# Exploring a minibinder for antibiotic biosynthesis monooxygenase

The target is antibiotic biosynthesis monooxygenase from Actinomycetes.

Target sequence: MQTSMRVRGQLVCRTPEELATVLEALPLHAELTRKEPGCVSFEVSRTEDPYVFDVDEVFVDASAYELHRQRLAASEWGRRTAGVERRYAVEESTHTDG

Starting binder sequence: SKYYLFNLFDENDKLVMQFPPIESKSKKLKIILNNEEYEVTYDYKKVSKSKERVPVTFTKKDGTTKEYYFQKKLVN

In silico complex, binder last:
């Protein structure tokens, strides 16, 4: 039994400074996340609101997701964007090997 | 093409989140909002069939709860 983790939602900047920080730091954060062994996909894209980003991330299981959260918390991205509002739904899905 | 989104409203009818439909077979749903993590329990069938906002309970780690409201929105 496999249980994947999917994170969908929005990263919401409230100030021009937060937006500038996200735009500057996101490329490296995305690169490092996609290199994590348990990361299936990682997408962050602009929306019609220039201050809001759509987030869609998939990890192979709960352990992979937790490792990602630990790396994120210790990272430059985590430190620089700690105050940026996150509105995420974290969904755990069970898959049957078929 | 057509698809559904779920709108999440607070007690003051303010739109707080918008996200794609959650699979009815999902075992657990967690929400991260305002740097807080909540466990959420809801009736997917009721949310899917309702014309109005459906109350849902968000539970923090310390056991305190807050009510929000789901409403399904069709997007063309």
């Amino acid at each position: 039994m496999q249980t994947s983790m999917r994170v969908r939602g929005q990263l919401v900047c409230r100030t021009p400074e937060e937006l500038a920080t996200v735009l500057e730091a996101l490329p490296l954060h995305a690169e490092l996340t996609r290199k994590e062994p348990g990361c299936v996909s990682f997408e962050v894209s602009r929306t019609e609101d220039p201050y809001v980003f759509d987030v869609d991330e998939v990890f192979v299981d709960a352990s992979a997701y937790e490792l990602h959260r630990q790396r994120l918390a210790a990272s430059e991205w985590g430190r620089r964007t700690a105050g940026v509002e996150r509105r995420y739904a974290v969904e755990e899905s069970t898959h049957t090997d078929g | 093409s057509k698809y559904y989104l779920f709108n999440l409203f607070d007690e003051n009818d303010k739109l707080v989140m918008q996200f794609p439909p959650i699979e009815s077979k999902s075992k657990k749903l967690k929400i991260i909002l305002n740097n807080e993590e909540y466990e959420v329990t809801y009736d997917y069938k009721k949310v899917s069939k309702s014309k109005e906002r459906v109350p849902v309970t968000f539970t923090k780690k310390d056991g305190t709860t807050k009510e929000y409201y789901f409403q399904k929105k069709l997007v063309n």

Every structure and binding effect here is a computer prediction rather than a measurement.

## Step 1: Ile32 to Trp

Problem: Ile32, on the binder's third strand, forms a backbone hydrogen bond with target Tyr88 and rests against Tyr88 and Val90. What happens if it becomes Trp?

Solution: The predicted effect is strongly negative, and the starting design remains our template, the best design so far. No reliable binding arrangement emerges, perhaps because the bulky ring prevents the strands from pairing.

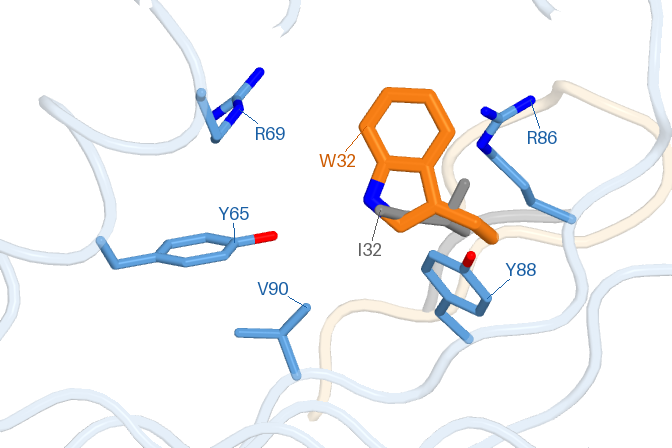
Ile32 to Trp near target Tyr88 and Val90, with the old side chain gray, the new one orange and target residues blue. Throughout, dashed lines are the polar contacts of just the one model drawn; a bond that most other predictions lack is treated as absent in the text.

## Step 2: Ile22 to Arg

Problem: Binder loop residue Ile22 lies against target Glu91. How does Arg fare here?

Solution: The predicted effect is positive, and Arg22 joins the template. It forms a salt bridge with Glu91, while binder Glu23 gains a salt bridge to target Arg6 and a hydrogen bond to Ser93. Pairing opposite charges probably helps.

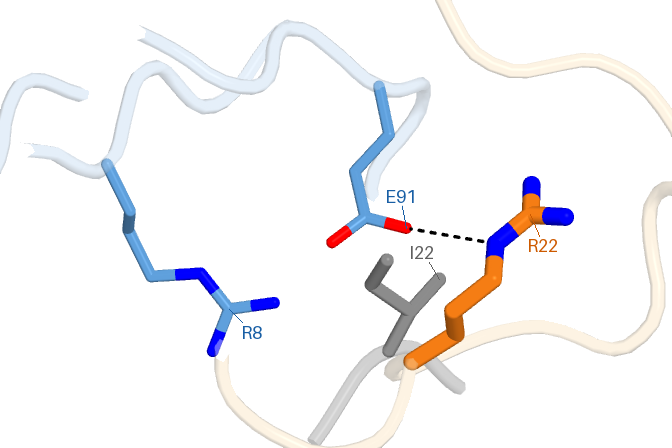
Ile22 to Arg beside target Arg8 and Glu91.

## Step 3: Leu8 to Val

Problem: Leu8, on the binder's first strand, has no lasting target contact. Does shortening it to Val matter?

Solution: Yes, the predicted effect is positive, and Val8 is carried forward. It makes no lasting contact either, so any influence is presumably indirect. Binder Pro20 and Arg22 gain hydrogen bonds to target Arg8 and Ser93 respectively, while binder Glu23 releases Arg6 and Ser93.

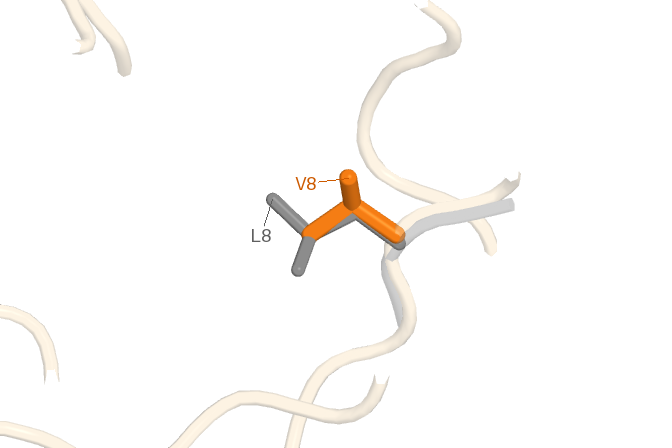
Leu8 to Val, with no target residue close enough to draw.

## Step 4: Leu29 to Phe

Problem: Leu29, on the binder's third strand, nestles against target Ala89 and Glu91. What does aromatic Phe do?

Solution: Its predicted effect is negative. Phe reaches both partners, but binder Ile31 loses contact with Ala89 and the loop contacts rearrange. The rigid ring may displace its neighbours.

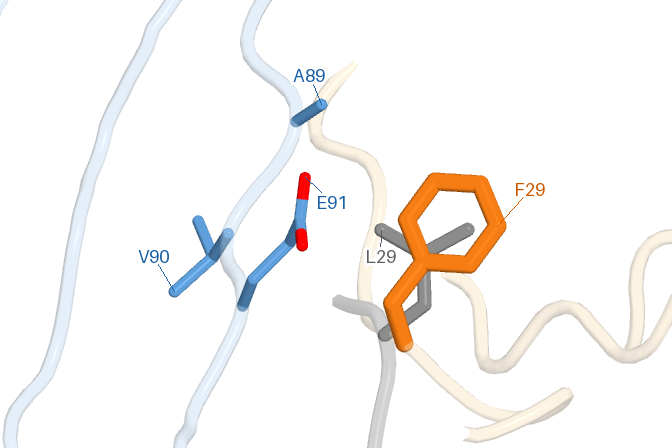
Leu29 to Phe near target Ala89, Val90 and Glu91.

## Step 5: Leu29 to Gln

Problem: Suppose the same Leu, against target Ala89 and Glu91, becomes polar Gln. What follows?

Solution: A large negative effect is predicted. Gln only grazes target Ala89, Val90 and Glu91, suggesting that this spot needs a hydrophobic side chain.

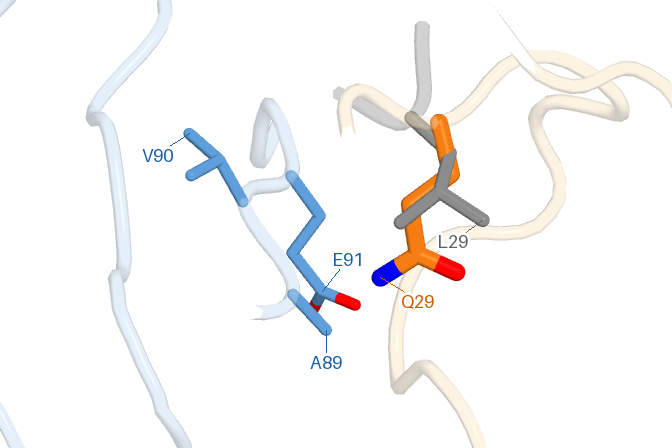
Leu29 to Gln beside target Ala89, Val90 and Glu91.

## Step 6: Lys28 to Arg and Asn35 to Met

Problem: The binder's third-strand Lys28 skims target Val90, Glu91 and Glu92, and its loop residue Asn35 brushes Ala82. What if they become Arg and Met?

Solution: The predicted effect is about neutral, so neither is kept. Arg28 grazes Glu92, Met35 settles on target Gly83 and Val84, and binder Leu33 and Asn34 engage target Arg87 and Glu85 respectively. Extra contacts need not improve a prediction.

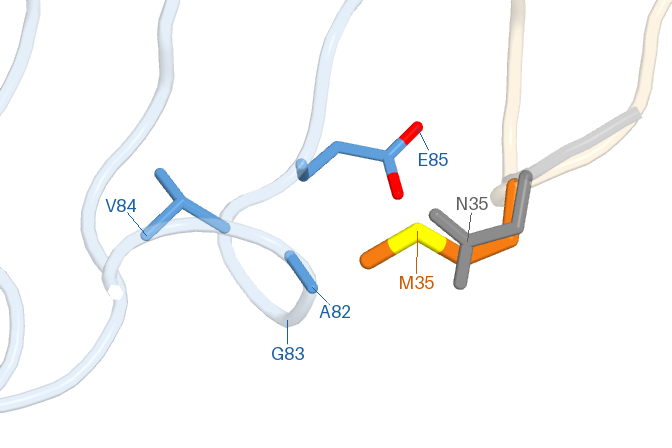
Asn35 to Met near target Ala82, Gly83, Val84 and Glu85.

## Step 7: Phe19 to Tyr and Glu37 to Trp

Problem: Phe19, on the binder's second strand, touches target Ala89, and Glu37, on its fourth, forms a salt bridge with target Arg69. How do Tyr19 and Trp37 compare?

Solution: Together their predicted effect is negative. Tyr19 keeps Ala89 and hydrogen-bonds to target Glu91, while Trp37 lies against target Tyr65, Arg69 and Val90. Losing the salt bridge and binder Ile31's contact with Ala89 may outweigh this, though neither replacement can be singled out.

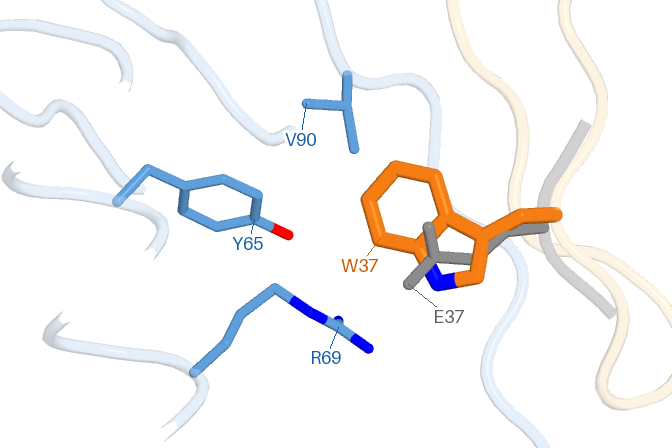
Glu37 to Trp beside target Tyr65, Arg69 and Val90.

## Step 8: Ile32 to Thr

Problem: Binder Ile32 meets target Tyr88 through both backbone and side chain. Can Thr, similarly branched but smaller and polar, stand in?

Solution: The predicted effect is severely negative, and the binder finds no dependable placement. Branching alone seems insufficient without Ile's hydrophobic surface.

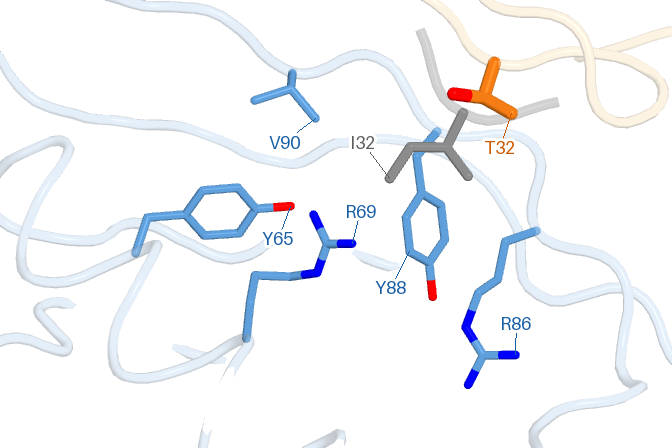
Ile32 to Thr near target Tyr88 and Val90.

## Step 9: Leu33 to Phe and Glu37 to Val

Problem: The binder's third-strand Leu33 brushes target Arg86 and Arg87, while its Glu37 pairs with Arg69 on a target helix. What do Phe33 and Val37 bring?

Solution: The pair has a negative predicted effect. Phe33 rests on Arg87 and binder Asn34 hydrogen-bonds to target Glu85, but Val37 has no lasting partner and binder Ile31 leaves target Ala89. The missing salt bridge is again plausible as a cause, but is not isolated.

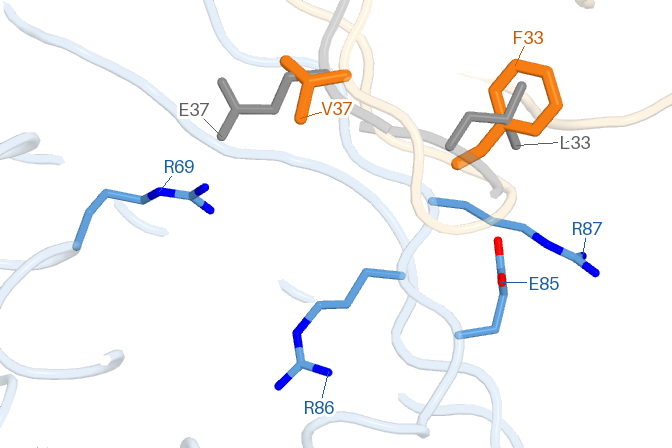
Leu33 to Phe and Glu37 to Val, with target Arg69, Glu85 and Arg87.

## Step 10: Pro20 to Ser

Problem: Binder loop residue Pro20 leans on target Arg8 and hydrogen-bonds to it through the backbone. What changes with Ser?

Solution: A negative effect is predicted. The hydrogen bond survives but the packing disappears. Proline's ring probably supplies both contact surface and loop stiffness.

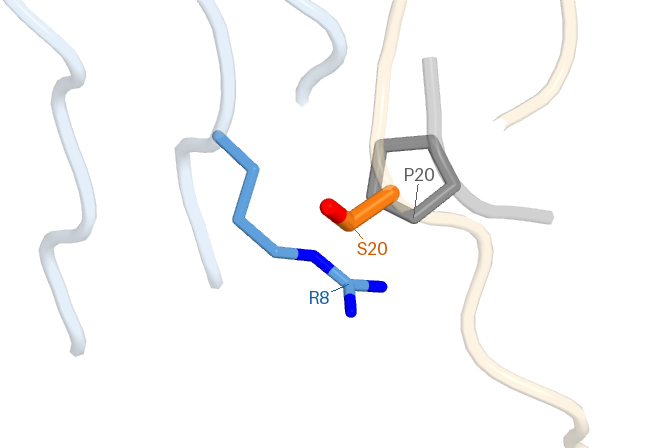
Pro20 to Ser beside target Arg8.

## Step 11: Leu33 to Trp

Problem: Binder Leu33 only skims target Arg86 and Arg87. How does the larger Trp do?

Solution: Its predicted effect is strongly negative. Trp hydrogen-bonds to target Glu85, and binder residues 20 to 23 reshuffle their contacts. Its bulk may shift the binder, but the contacts do not clearly explain so large a loss.

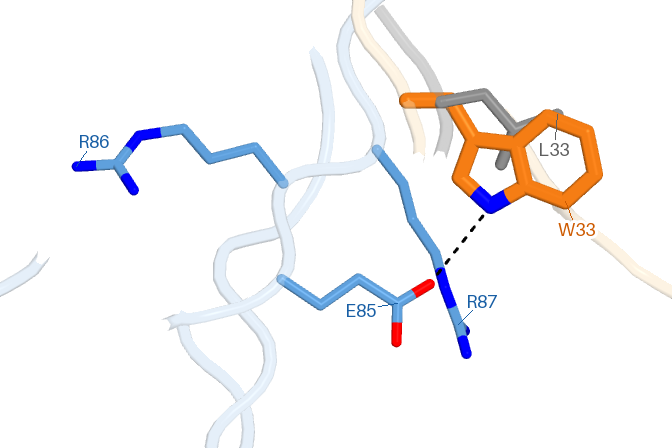
Leu33 to Trp near target Glu85, Arg86 and Arg87.

## Step 12: Leu29 to Trp

Problem: What if Trp takes over from binder Leu29, which lies against target Ala89 and Glu91?

Solution: The computed effect is large and negative. Trp keeps Glu91 but loses Ala89, and the neighbouring binder loop changes partners. The double ring seems too big to sit where Leu does.

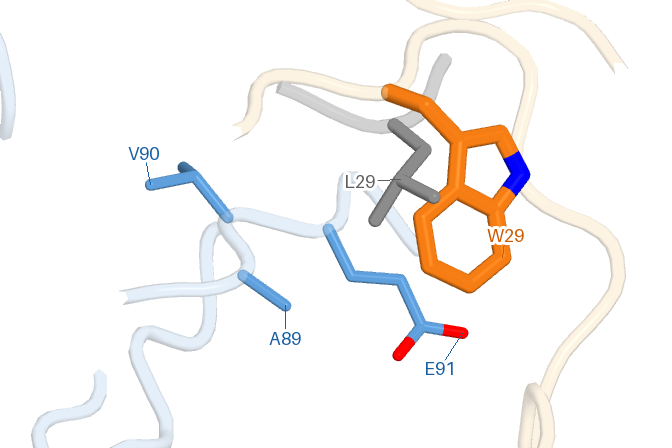
Leu29 to Trp beside target Ala89, Val90 and Glu91.

## Step 13: Lys27 to Ile

Problem: Binder loop residue Lys27 lightly touches target Glu92 and Thr94. What comes of trading its charge for hydrophobic Ile?

Solution: Essentially no change is predicted, and the template keeps Lys. Ile has no steady partner, binder Arg22 gains packing against target Glu91, and binder Leu29 loses target Ala89. Position 27 appears peripheral.

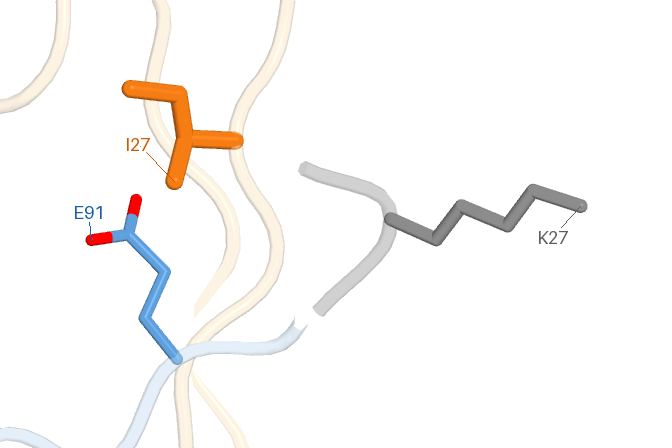
Lys27 to Ile near target Glu91, with the old binder overlaid on the new pose.

## Step 14: Leu29 to Asn

Problem: Asn is close to Leu in size, but polar. How does it serve at binder position 29, where Leu contacts target Ala89 and Glu91?

Solution: The predicted effect is sharply negative, with no trustworthy arrangement of the complex. As with Gln, an amide apparently cannot replace Leu's hydrophobic packing.

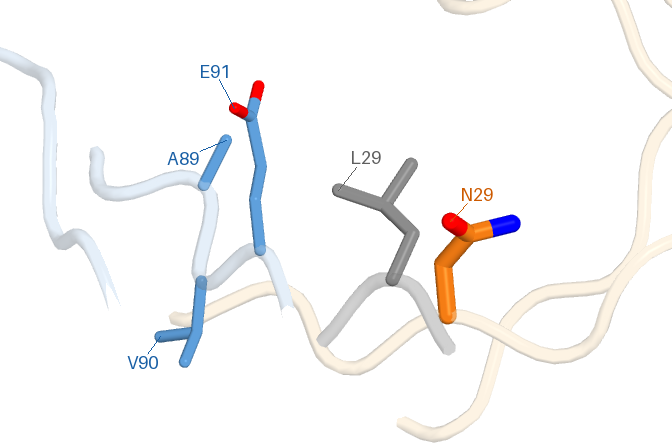
Leu29 to Asn near target Ala89, Val90 and Glu91.

## Step 15: Ser26 to Thr

Problem: In the template, loop residue Ser26 just grazes target Glu92. Does Thr's extra methyl group make a difference?

Solution: The predicted effect is roughly neutral, so Ser stays. Thr makes no persistent target contact, which probably explains the tolerance.

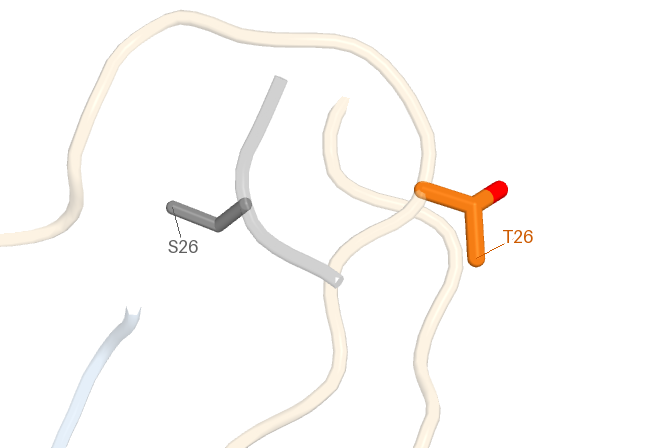
Ser26 to Thr, with the old binder overlaid on the new pose and no target residue close enough to draw.

## Step 16: Arg22 to Leu and Glu39 to Asn

Problem: Binder Arg22 now hydrogen-bonds to target Ser93 and sits near the like charges of target Arg6 and Arg8. Glu39, on the binder's fourth strand, has no steady target contact. What if they become Leu and Asn?

Solution: A positive effect is predicted, and both enter the template. Leu22 rests on target Glu91, while Asn39 still lacks a partner. Binder Glu23 gains a salt bridge to Arg6 and a backbone hydrogen bond to Glu91, and the bond to Arg8 passes from binder Pro20 to Pro21. Relief of charge repulsion may help, but the two replacements are not tested separately.

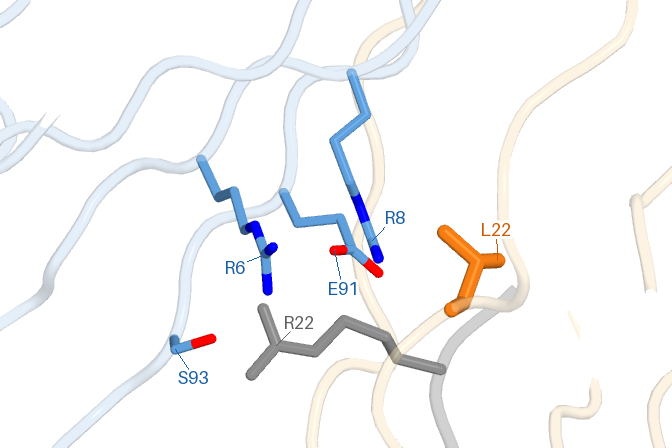
Arg22 to Leu among target Arg6, Arg8, Glu91 and Ser93.

## Step 17: Leu29 to Phe

Problem: In the new template, Leu29 still touches target Ala89 and Glu91. How does Phe fare in this setting?

Solution: Once more the predicted effect is negative. Phe keeps both partners and binder Glu23 hydrogen-bonds to target Ser93, but binder Ile31 again loses Ala89. The repetition supports the idea of crowding.

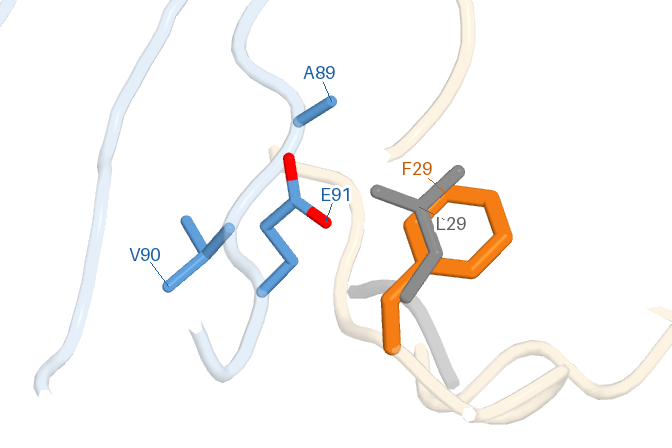
Leu29 to Phe beside target Ala89, Val90 and Glu91.

## Step 18: Ile32 to Tyr

Problem: Binder Ile32 pairs with the backbone of target Tyr88 and packs against that residue. What does Tyr do in its place?

Solution: The modelled effect is negative. Tyr preserves both contacts and adds target Val90, yet binder Glu23 loses its bonds to target Arg6 and Glu91. Accommodating the ring may pull the loop out of position.

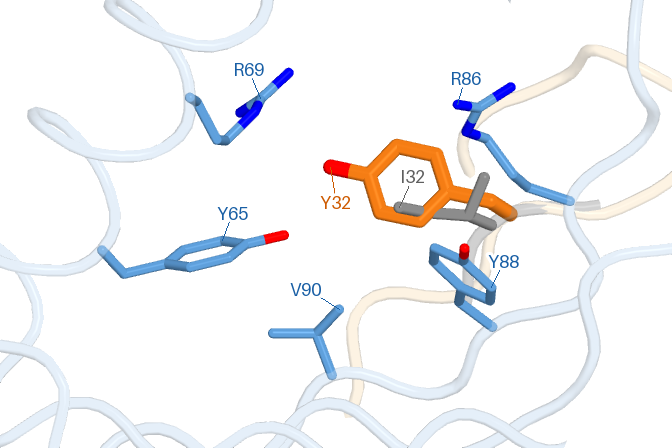
Ile32 to Tyr near target Tyr88 and Val90.

## Step 19: Asn34 to Tyr

Problem: Binder loop residue Asn34 brushes target Glu85 and Arg86. What happens with Tyr?

Solution: The prediction is about unchanged, and Asn stays. Tyr34 makes a backbone hydrogen bond to Glu85. Binder Leu22 gains contacts with target Glu91 and Ser93 while binder Glu23 loses its bonds to Arg6 and Glu91, so the changes may cancel.

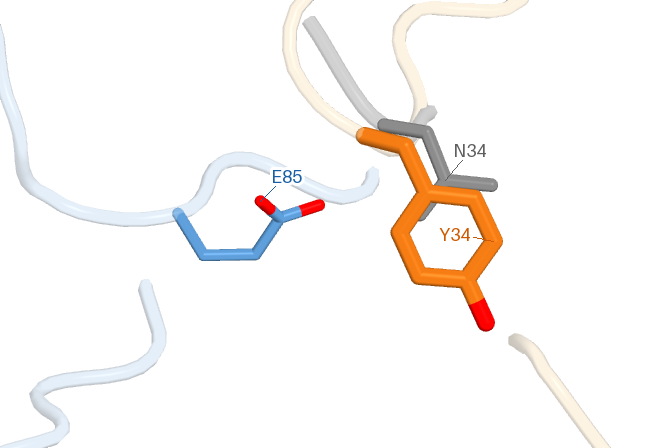
Asn34 to Tyr beside target Glu85.

## What the target wants from a binder

The best design is the template from step 16, which is predicted to be far better than the start. It carries Leu8 to Val, Ile22 to Leu (by way of Arg) and Glu39 to Asn.

Final binder sequence: SKYYLFNVFDENDKLVMQFPPLESKSKKLKIILNNEEYNVTYDYKKVSKSKERVPVTFTKKDGTTKEYYFQKKLVN

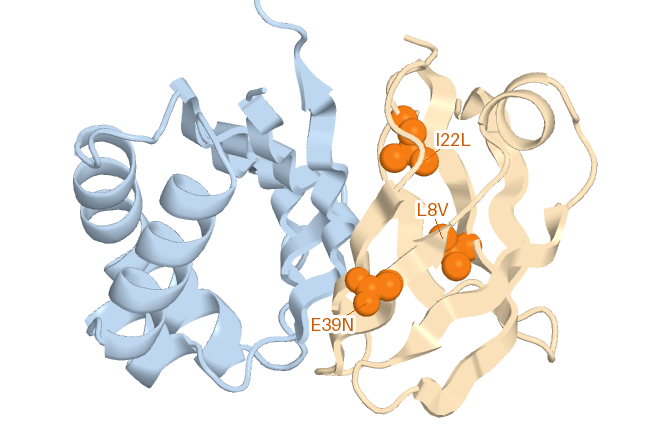
The final complex, with the target pale blue, the binder pale orange and side chains that differ from the start as orange spheres.

The confidently modelled interface centres on strand pairing, with binder Lys30 and Ile32 bonding backbone to backbone with target Val90 and Tyr88. Binder Phe19, Leu29 and Ile31 gather around target Ala89, and binder Met17 covers Arg87 and Tyr88. The predictions favor medium-sized aliphatic side chains at binder positions 29 and 32, where Leu and Ile respectively outperform every aromatic or polar replacement tried.

Around this core, they favor binder Pro20 against target Arg8, Leu22 against target Glu91, and acidic Glu23 facing target Arg6. They also favor keeping binder Glu37 opposite target Arg69, although the evidence for both Leu22 and Glu37 comes from paired replacements. They disfavor Trp at binder position 33 and are largely indifferent to the replacements tried at 26, 27, 28, 34 and 35. Overall, the predictions favor a snug hydrophobic fit flanked by complementary charges over bulk that merely adds contacts.